# Minibinder design review: a Planctomycetota helix-turn-helix domain protein

Target, a helix-turn-helix domain protein from unclassified Planctomycetota: MTIEDLCQRMAALGNPSRMEIYRLLVRAGRPGLSVASVQERVGIPASTLSHHLRRLVEVGLVLQERTGTTLLCSADFAVMEATFALFAAECCADEPETSRCDTSSGKCC

Starting binder: SGERVERLLRMLSRLERNLERRLREGAAAAAPIAEFIAMIRKWKEKARERAEETEAFLAAHEDDPEARDPAVFEYLLELLNS

Folding the sequences together gives this model.
């Protein structure tokens, strides 16, 4: 995963509606929510929701799976963890001298 | 005490400086980088405004010093939404 991937994912979350959608899916856990359930909770038009979900899927933050006539949305927790790990690593990229984020000690900050 | 909030603020400030440097160096993804910088600044503002609440939350998740816990990430998103 690149710094560009990190920034694209964070930029996708810079929209209040997409942020709210993503938060709902994270709280719902791995089972996720149907698109209908997301719409009910967020209270936005279906076409607007579809647009936002497509953006979140494009950047990899959200997964969609069809089950019969139901489209399930879930947060990709592996992508979330990787995104946040790079987030943390980049905050420590400017540490002076010595082996910043040394293999033996782990994290910056 | 606020130690955890101060650590979070230092972490966010380091990331902000790194991203600003990348913009000065002509990074290809300039627009997403600029948007992320704006989010970071808003996170810092919200964390300061709600310092006691943020400190308590971070203390409750003390076992994850790297902030990789999904709950911590979800909390940061909630701060932006408040």
């Amino acid at each position: 995963m690149t710094i560009e991937d990190l920034c694209q994912r964070m930029a996708a979350l810079g929209n209040p509606s997409r942020m709210e959608i993503y938060r709902l899916l994270v709280r719902a856990g791995r089972p996720g929510l149907s698109v209908a359930s997301v719409q009910e909770r967020v209270g936005i038009p279906a076409s607007t929701l579809s647009h936002h979900l497509r953006r979140l899927v494009e950047v990899g933050l959200v997964l969609q799976e069809r089950t019969g006539t139901t489209l399930l949305c879930s947060a990709d927790f592996a992508v979330m963890e990787a995104t946040f790990a790079l987030f943390a690593a980049e905050c420590c990229a400017d540490e002076p001298e010595t082996s910043r984020c040394d293999t033996s000690s782990g994290k910056c900050c | 005490s606020g130690e955890r909030v101060e650590r979070l603020l230092r972490m966010l400030s380091r990331l902000e400086r790194n991203l600003e440097r990348r913009l000065r160096e002509g990074a290809a993804a300039a627009a997403p980088i600029a948007e992320f910088i704006a989010m970071i600044r808003k996170w810092k503002e919200k964390a300061r405004e709600r310092a006691e609440e943020t400190e308590a939350f971070l203390a409750a998740h003390e076992d994850d010093p790297e902030a990789r816990d999904p709950a911590v990430f979800e909390y940061l998103l909630e701060l932006l939404n408040s």

All structures and binding effects described here were predicted by computation, not measured.

## Contacts across helices 1, 2 and 4

The first candidate carried E74F in binder helix 4, where Glu74 had formed salt bridges with target Arg23 and Arg27. Grafting it onto the starting design improved the predicted grip, and this candidate became the reference. Phe74 lay against target Tyr22, Arg23 and Val26, suggesting that covering this partly nonpolar patch was worth more than exposed charge pairs.

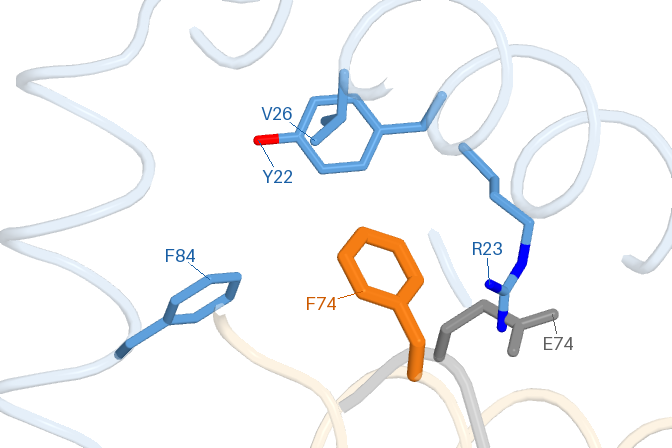
E74F near target Tyr22, Arg23, Val26 and Phe84, with the old binder laid onto the new pose, the old side chain gray, the new one orange and target residues blue. The close-ups each come from a single predicted structure, whose polar contacts are dashed; a bond that most other predictions lack is treated as absent in the text.

N18W replaced a helix 1 asparagine that hydrogen-bonded to the backbone of target Glu90. Predicted binding worsened sharply. Trp18 touched target Ile3 and Glu90, but the binder shifted, losing that hydrogen bond and another from its Arg14 to the target Cys91 backbone. The indole was probably too bulky here.

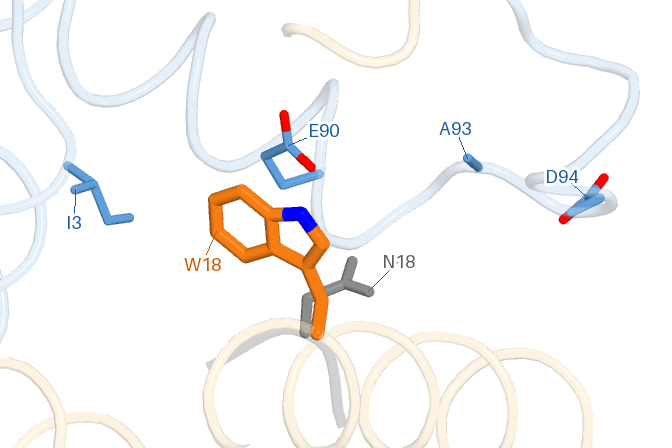
N18W with target Ile3, Glu90, Ala93 and Asp94.

W43M removed a helix 2 tryptophan that rested on target Met10 and Phe87. Of the two designs, the better predicted binder was the candidate, which became the reference. Met43 only grazed target Met10, while binder Asn81 gained a hydrogen bond to the target Leu13 backbone. Less bulk may have let the helices settle differently.

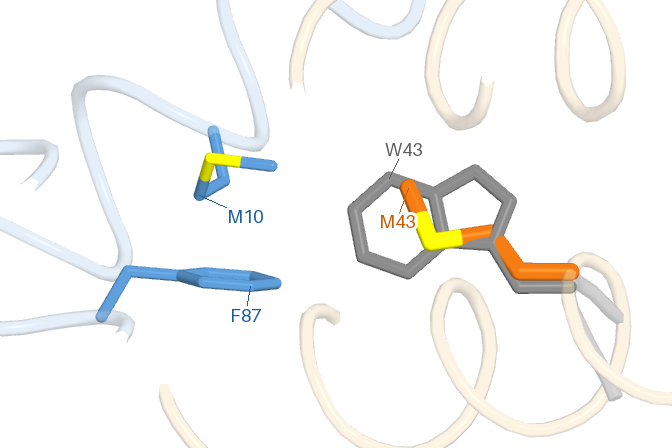
W43M with target Met10 and Phe87.

F74E restored glutamate where binder Phe74 now leaned on target Tyr22. The computed outcome against the reference was a large loss. Glu74 found no lasting partner, not even its former arginines, so the mutation apparently surrendered aromatic contact for nothing.

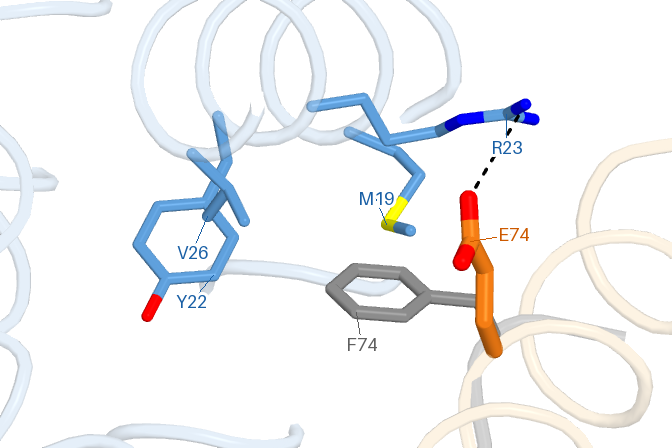
F74E with target Met19, Tyr22, Arg23 and Val26.

F36W enlarged a helix 2 residue seated among target Leu6, Cys7, Met10 and Phe87. Were the binder to adopt it, the expected result would be much weaker binding. Trp36 kept the other partners but lost Leu6, suggesting that this hydrophobic site fitted a phenyl ring better than an indole.

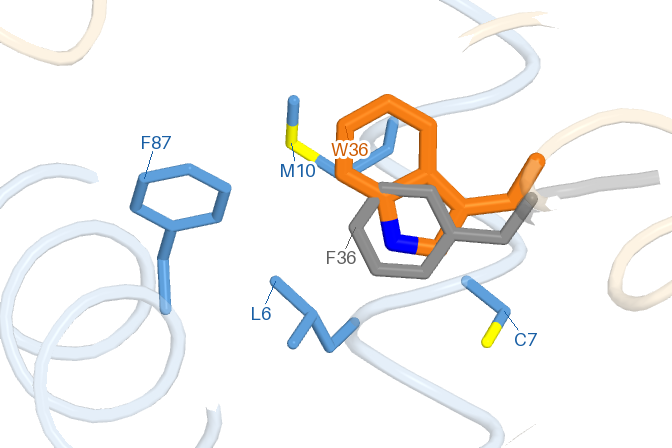
F36W with target Leu6, Cys7, Met10 and Phe87.

N18Y put another aromatic in place of binder Asn18, the partner of the target Glu90 backbone. The mutation hurt predicted binding. Tyr18 reached target Ile3, but the binder moved, the hydrogen bond vanished, and binder Arg22 exchanged its salt bridge to target Glu90 for one to Glu4. As with tryptophan, a ring seemed a poor substitute for the small amide.

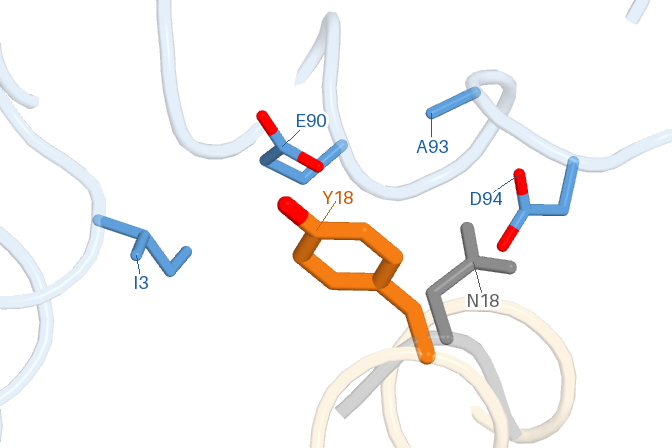
N18Y with target Ile3, Glu90, Ala93 and Asp94.

## The edges of the interface

P32A changed a proline early in helix 2 that only brushed target Cys7. Adding it strengthened the modelled grip, and the candidate became the reference. Ala32 touched Cys7 just as lightly, so contacts did not explain the gain. Alanine may simply have suited the helix better.

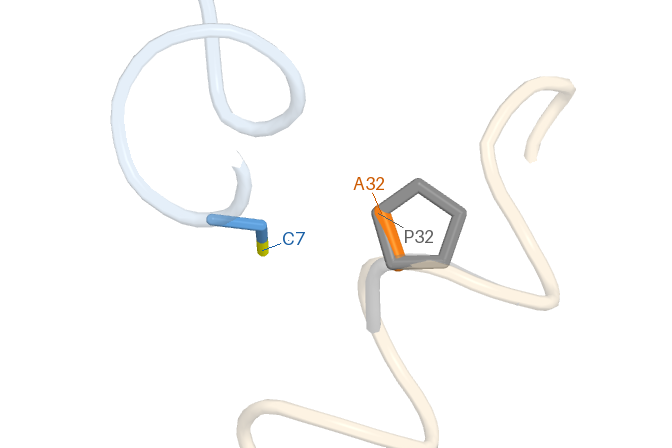
P32A with target Cys7.

P70R replaced a helix 4 proline lying against target Met80 and Phe84. Predicted binding worsened, and the mutation was set aside. Arg70 kept Phe84 and formed a salt bridge with target Glu81, but let go of Met80. In this background, the charge pair apparently did not repay the lost nonpolar contact.

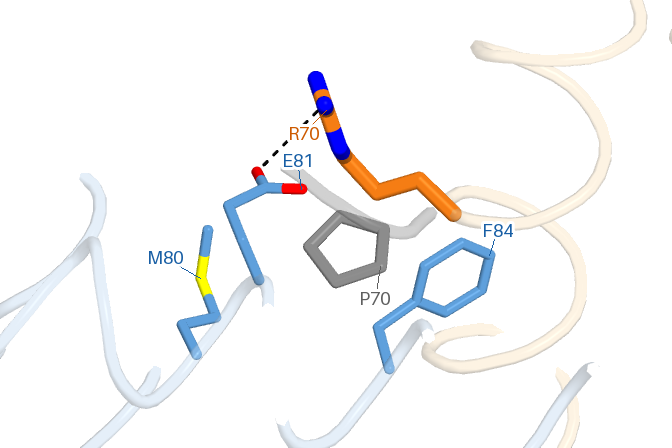
P70R with target Met80, Glu81 and Phe84.

R22E reversed the charge of a helix 1 residue that touched target Ile3 and formed a salt bridge with Glu90. Between candidate and reference, the reference was by far the better predicted binder. Glu22 still met Ile3, but lost the bridge and sat near target Glu4, and the binder shifted. Repulsion from this acidic surface was a likely cause.

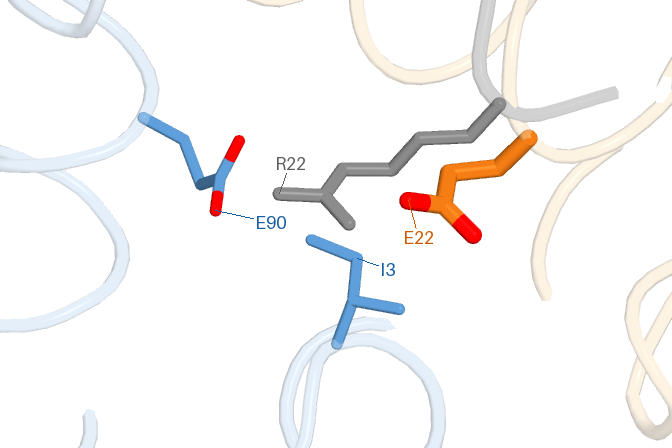
R22E with target Ile3 and Glu90.

N81F altered the end of helix 4, where Asn81 hydrogen-bonded to the target Leu13 backbone and touched Gly14, Asn15 and Pro16. The predicted outcome was a wash, and the reference stayed. Phe81 gave up the hydrogen bond, kept the other neighbors and added target Met19, perhaps an even trade.

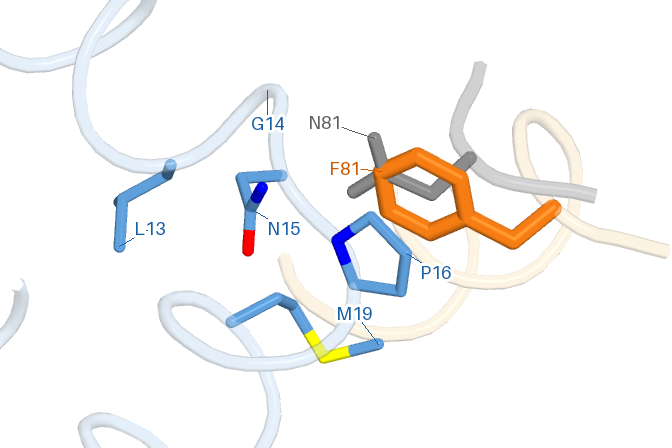
N81F with target Leu13, Gly14, Asn15, Pro16 and Met19.

## Around target Met10 and Phe84

One candidate combined A29H, at a binder loop residue touching target Glu4, with F73V, at a helix 4 residue touching target Phe84 and Phe87. Were the binder to take on both, binding would be expected to stay about the same, and neither was kept. His29 added a hydrogen bond to target Gln8, while Val73 retained both phenylalanines and contacted target Met10. Each mutation may have been neutral, or their effects may have cancelled.

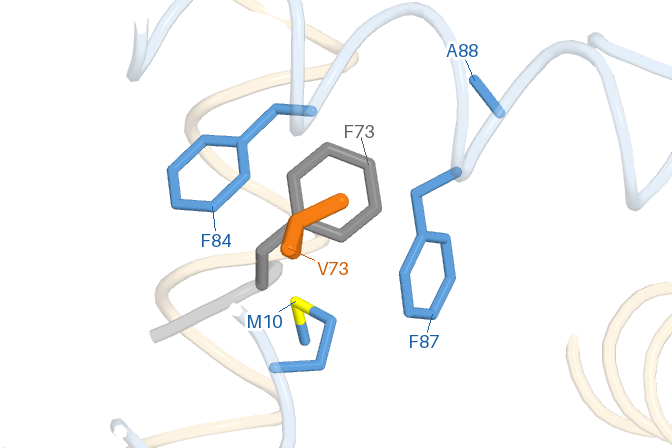
F73V with target Met10, Phe84, Phe87 and Ala88.

Another paired M39Q, where helix 2 met target Met10 and Ala11, with P70R, where the binder's proline met target Met80 and Phe84. The pair helped predicted binding, and both entered the reference. Gln39 stayed against Met10 and hydrogen-bonded to its backbone, while Arg70 again bridged to target Glu81. Binder Phe74 also gained target Met19 and Met80. Since P70R alone had been unfavorable, Gln39 was a plausible contributor, but it was never tested alone and the gain may have required both.

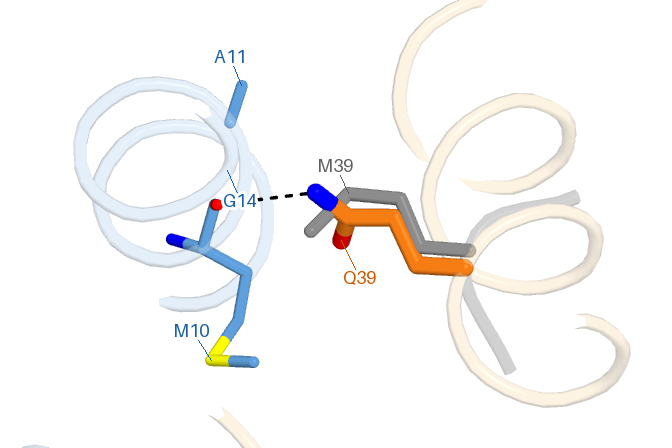
M39Q with target Met10, Ala11 and Gly14.

F74E was tried again, with binder Phe74 now contacting target Met19, Tyr22 and Met80. Grafting it onto the reference loosened the predicted grip. Glu74 again held no consistent contact, reinforcing the inference that this patch favored a hydrophobic ring over an acid.

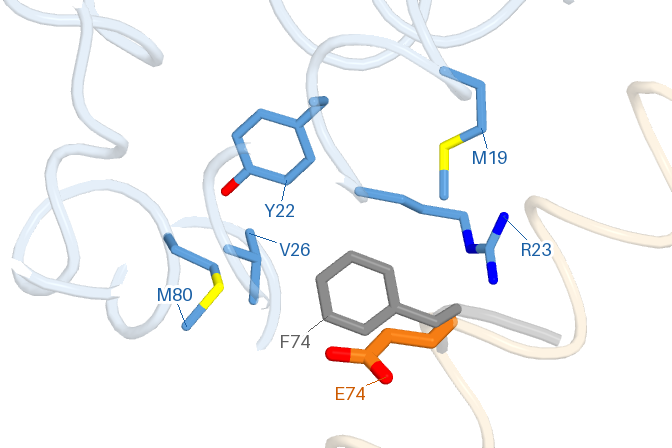
F74E with target Met19, Tyr22, Arg23, Val26 and Met80.

D69Q removed the charge from a helix 4 residue beside target Phe84. Predicted binding held about level, and Asp69 stayed. Gln69 left Phe84 and only skimmed target Thr103, suggesting that the original contact contributed little.

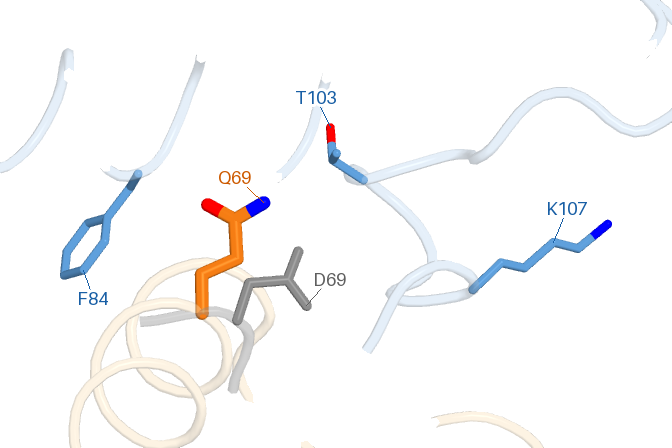
D69Q with target Phe84, Thr103 and Lys107.

## Along helix 2

A30P changed a residue at the start of binder helix 2 that had no regular target partner. Neither design was clearly the better predicted binder, so the reference stood. Pro30 also stayed clear of the target, and proline is often tolerated in a helix's first turn.

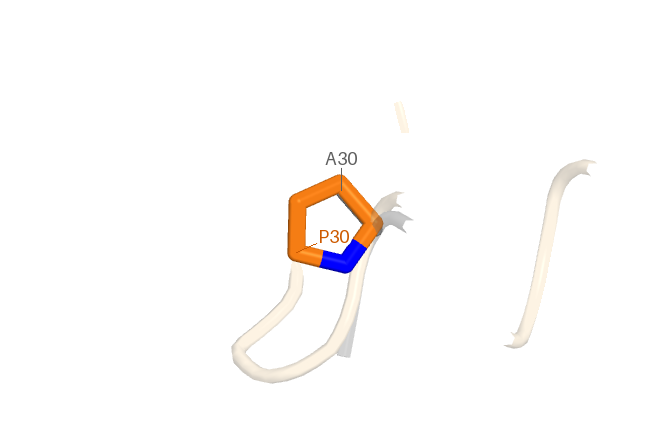
A30P, with no target residue close enough to be drawn.

M43I introduced a branched side chain where binder Met43 grazed target Met10. The computed outcome was essentially unchanged, and Met43 was retained. Ile43 made no persistent contact, while binder Arg70 lost its salt bridge and Phe74 lost target Met19 and Met80. Together with W43M, this suggested that position 43 did not need to reach the target.

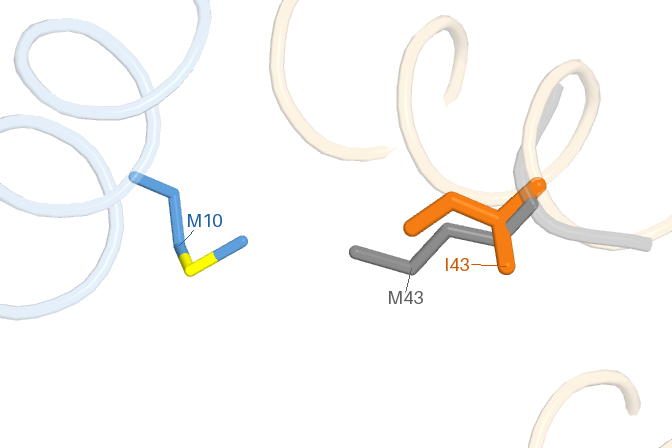
M43I with target Met10.

## What the target favors

The best design carried P32A, M39Q, W43M, P70R and E74F. It was predicted to bind far better than the start, with a confidently modelled interface.

Final binder: SGERVERLLRMLSRLERNLERRLREGAAAAAAIAEFIAQIRKMKEKARERAEETEAFLAAHEDDPEARDRAVFFYLLELLNS

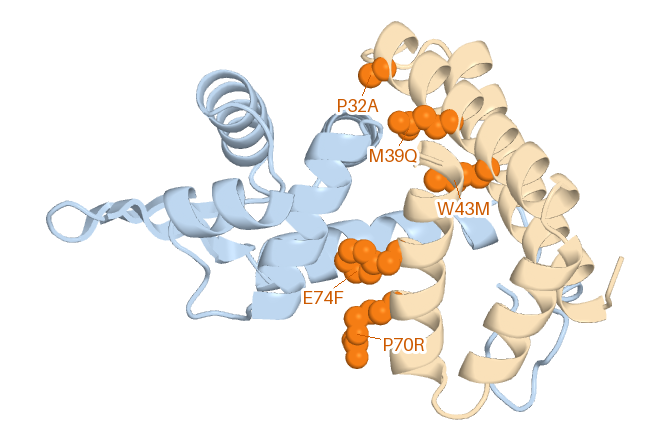
The whole final complex, with the target pale blue, the binder pale orange and side chains that differ from the start as orange spheres.

The predictions favored a hydrophobic center of moderate bulk. Binder Phe36 fitted among target Leu6, Cys7, Met10 and Phe87, and Phe74 covered target Met19, Tyr22 and Met80. Binder Phe73 added contact with target Met10, Phe84 and Phe87, though valine was tolerated there alongside A29H. Binder Met11, Leu15, Leu76 and Leu77 also contributed nonpolar contacts but were never varied.

Around that center, the models favored keeping the binder's small, polar Asn18 at the target Glu90 backbone and its positive Arg22 by the Glu90 side chain. Binder Gln39 and Arg70 were supported only as a pair. Alanine was preferred to proline at binder position 32, and methionine or isoleucine served at 43, while positions 30, 69 and 81 tolerated the substitutions tried.

The predictions argued against tryptophan at binder positions 36 and 43, bulky aromatics at 18, and glutamate at 22 or 74. A new salt bridge or hydrogen bond did not by itself ensure better predicted binding.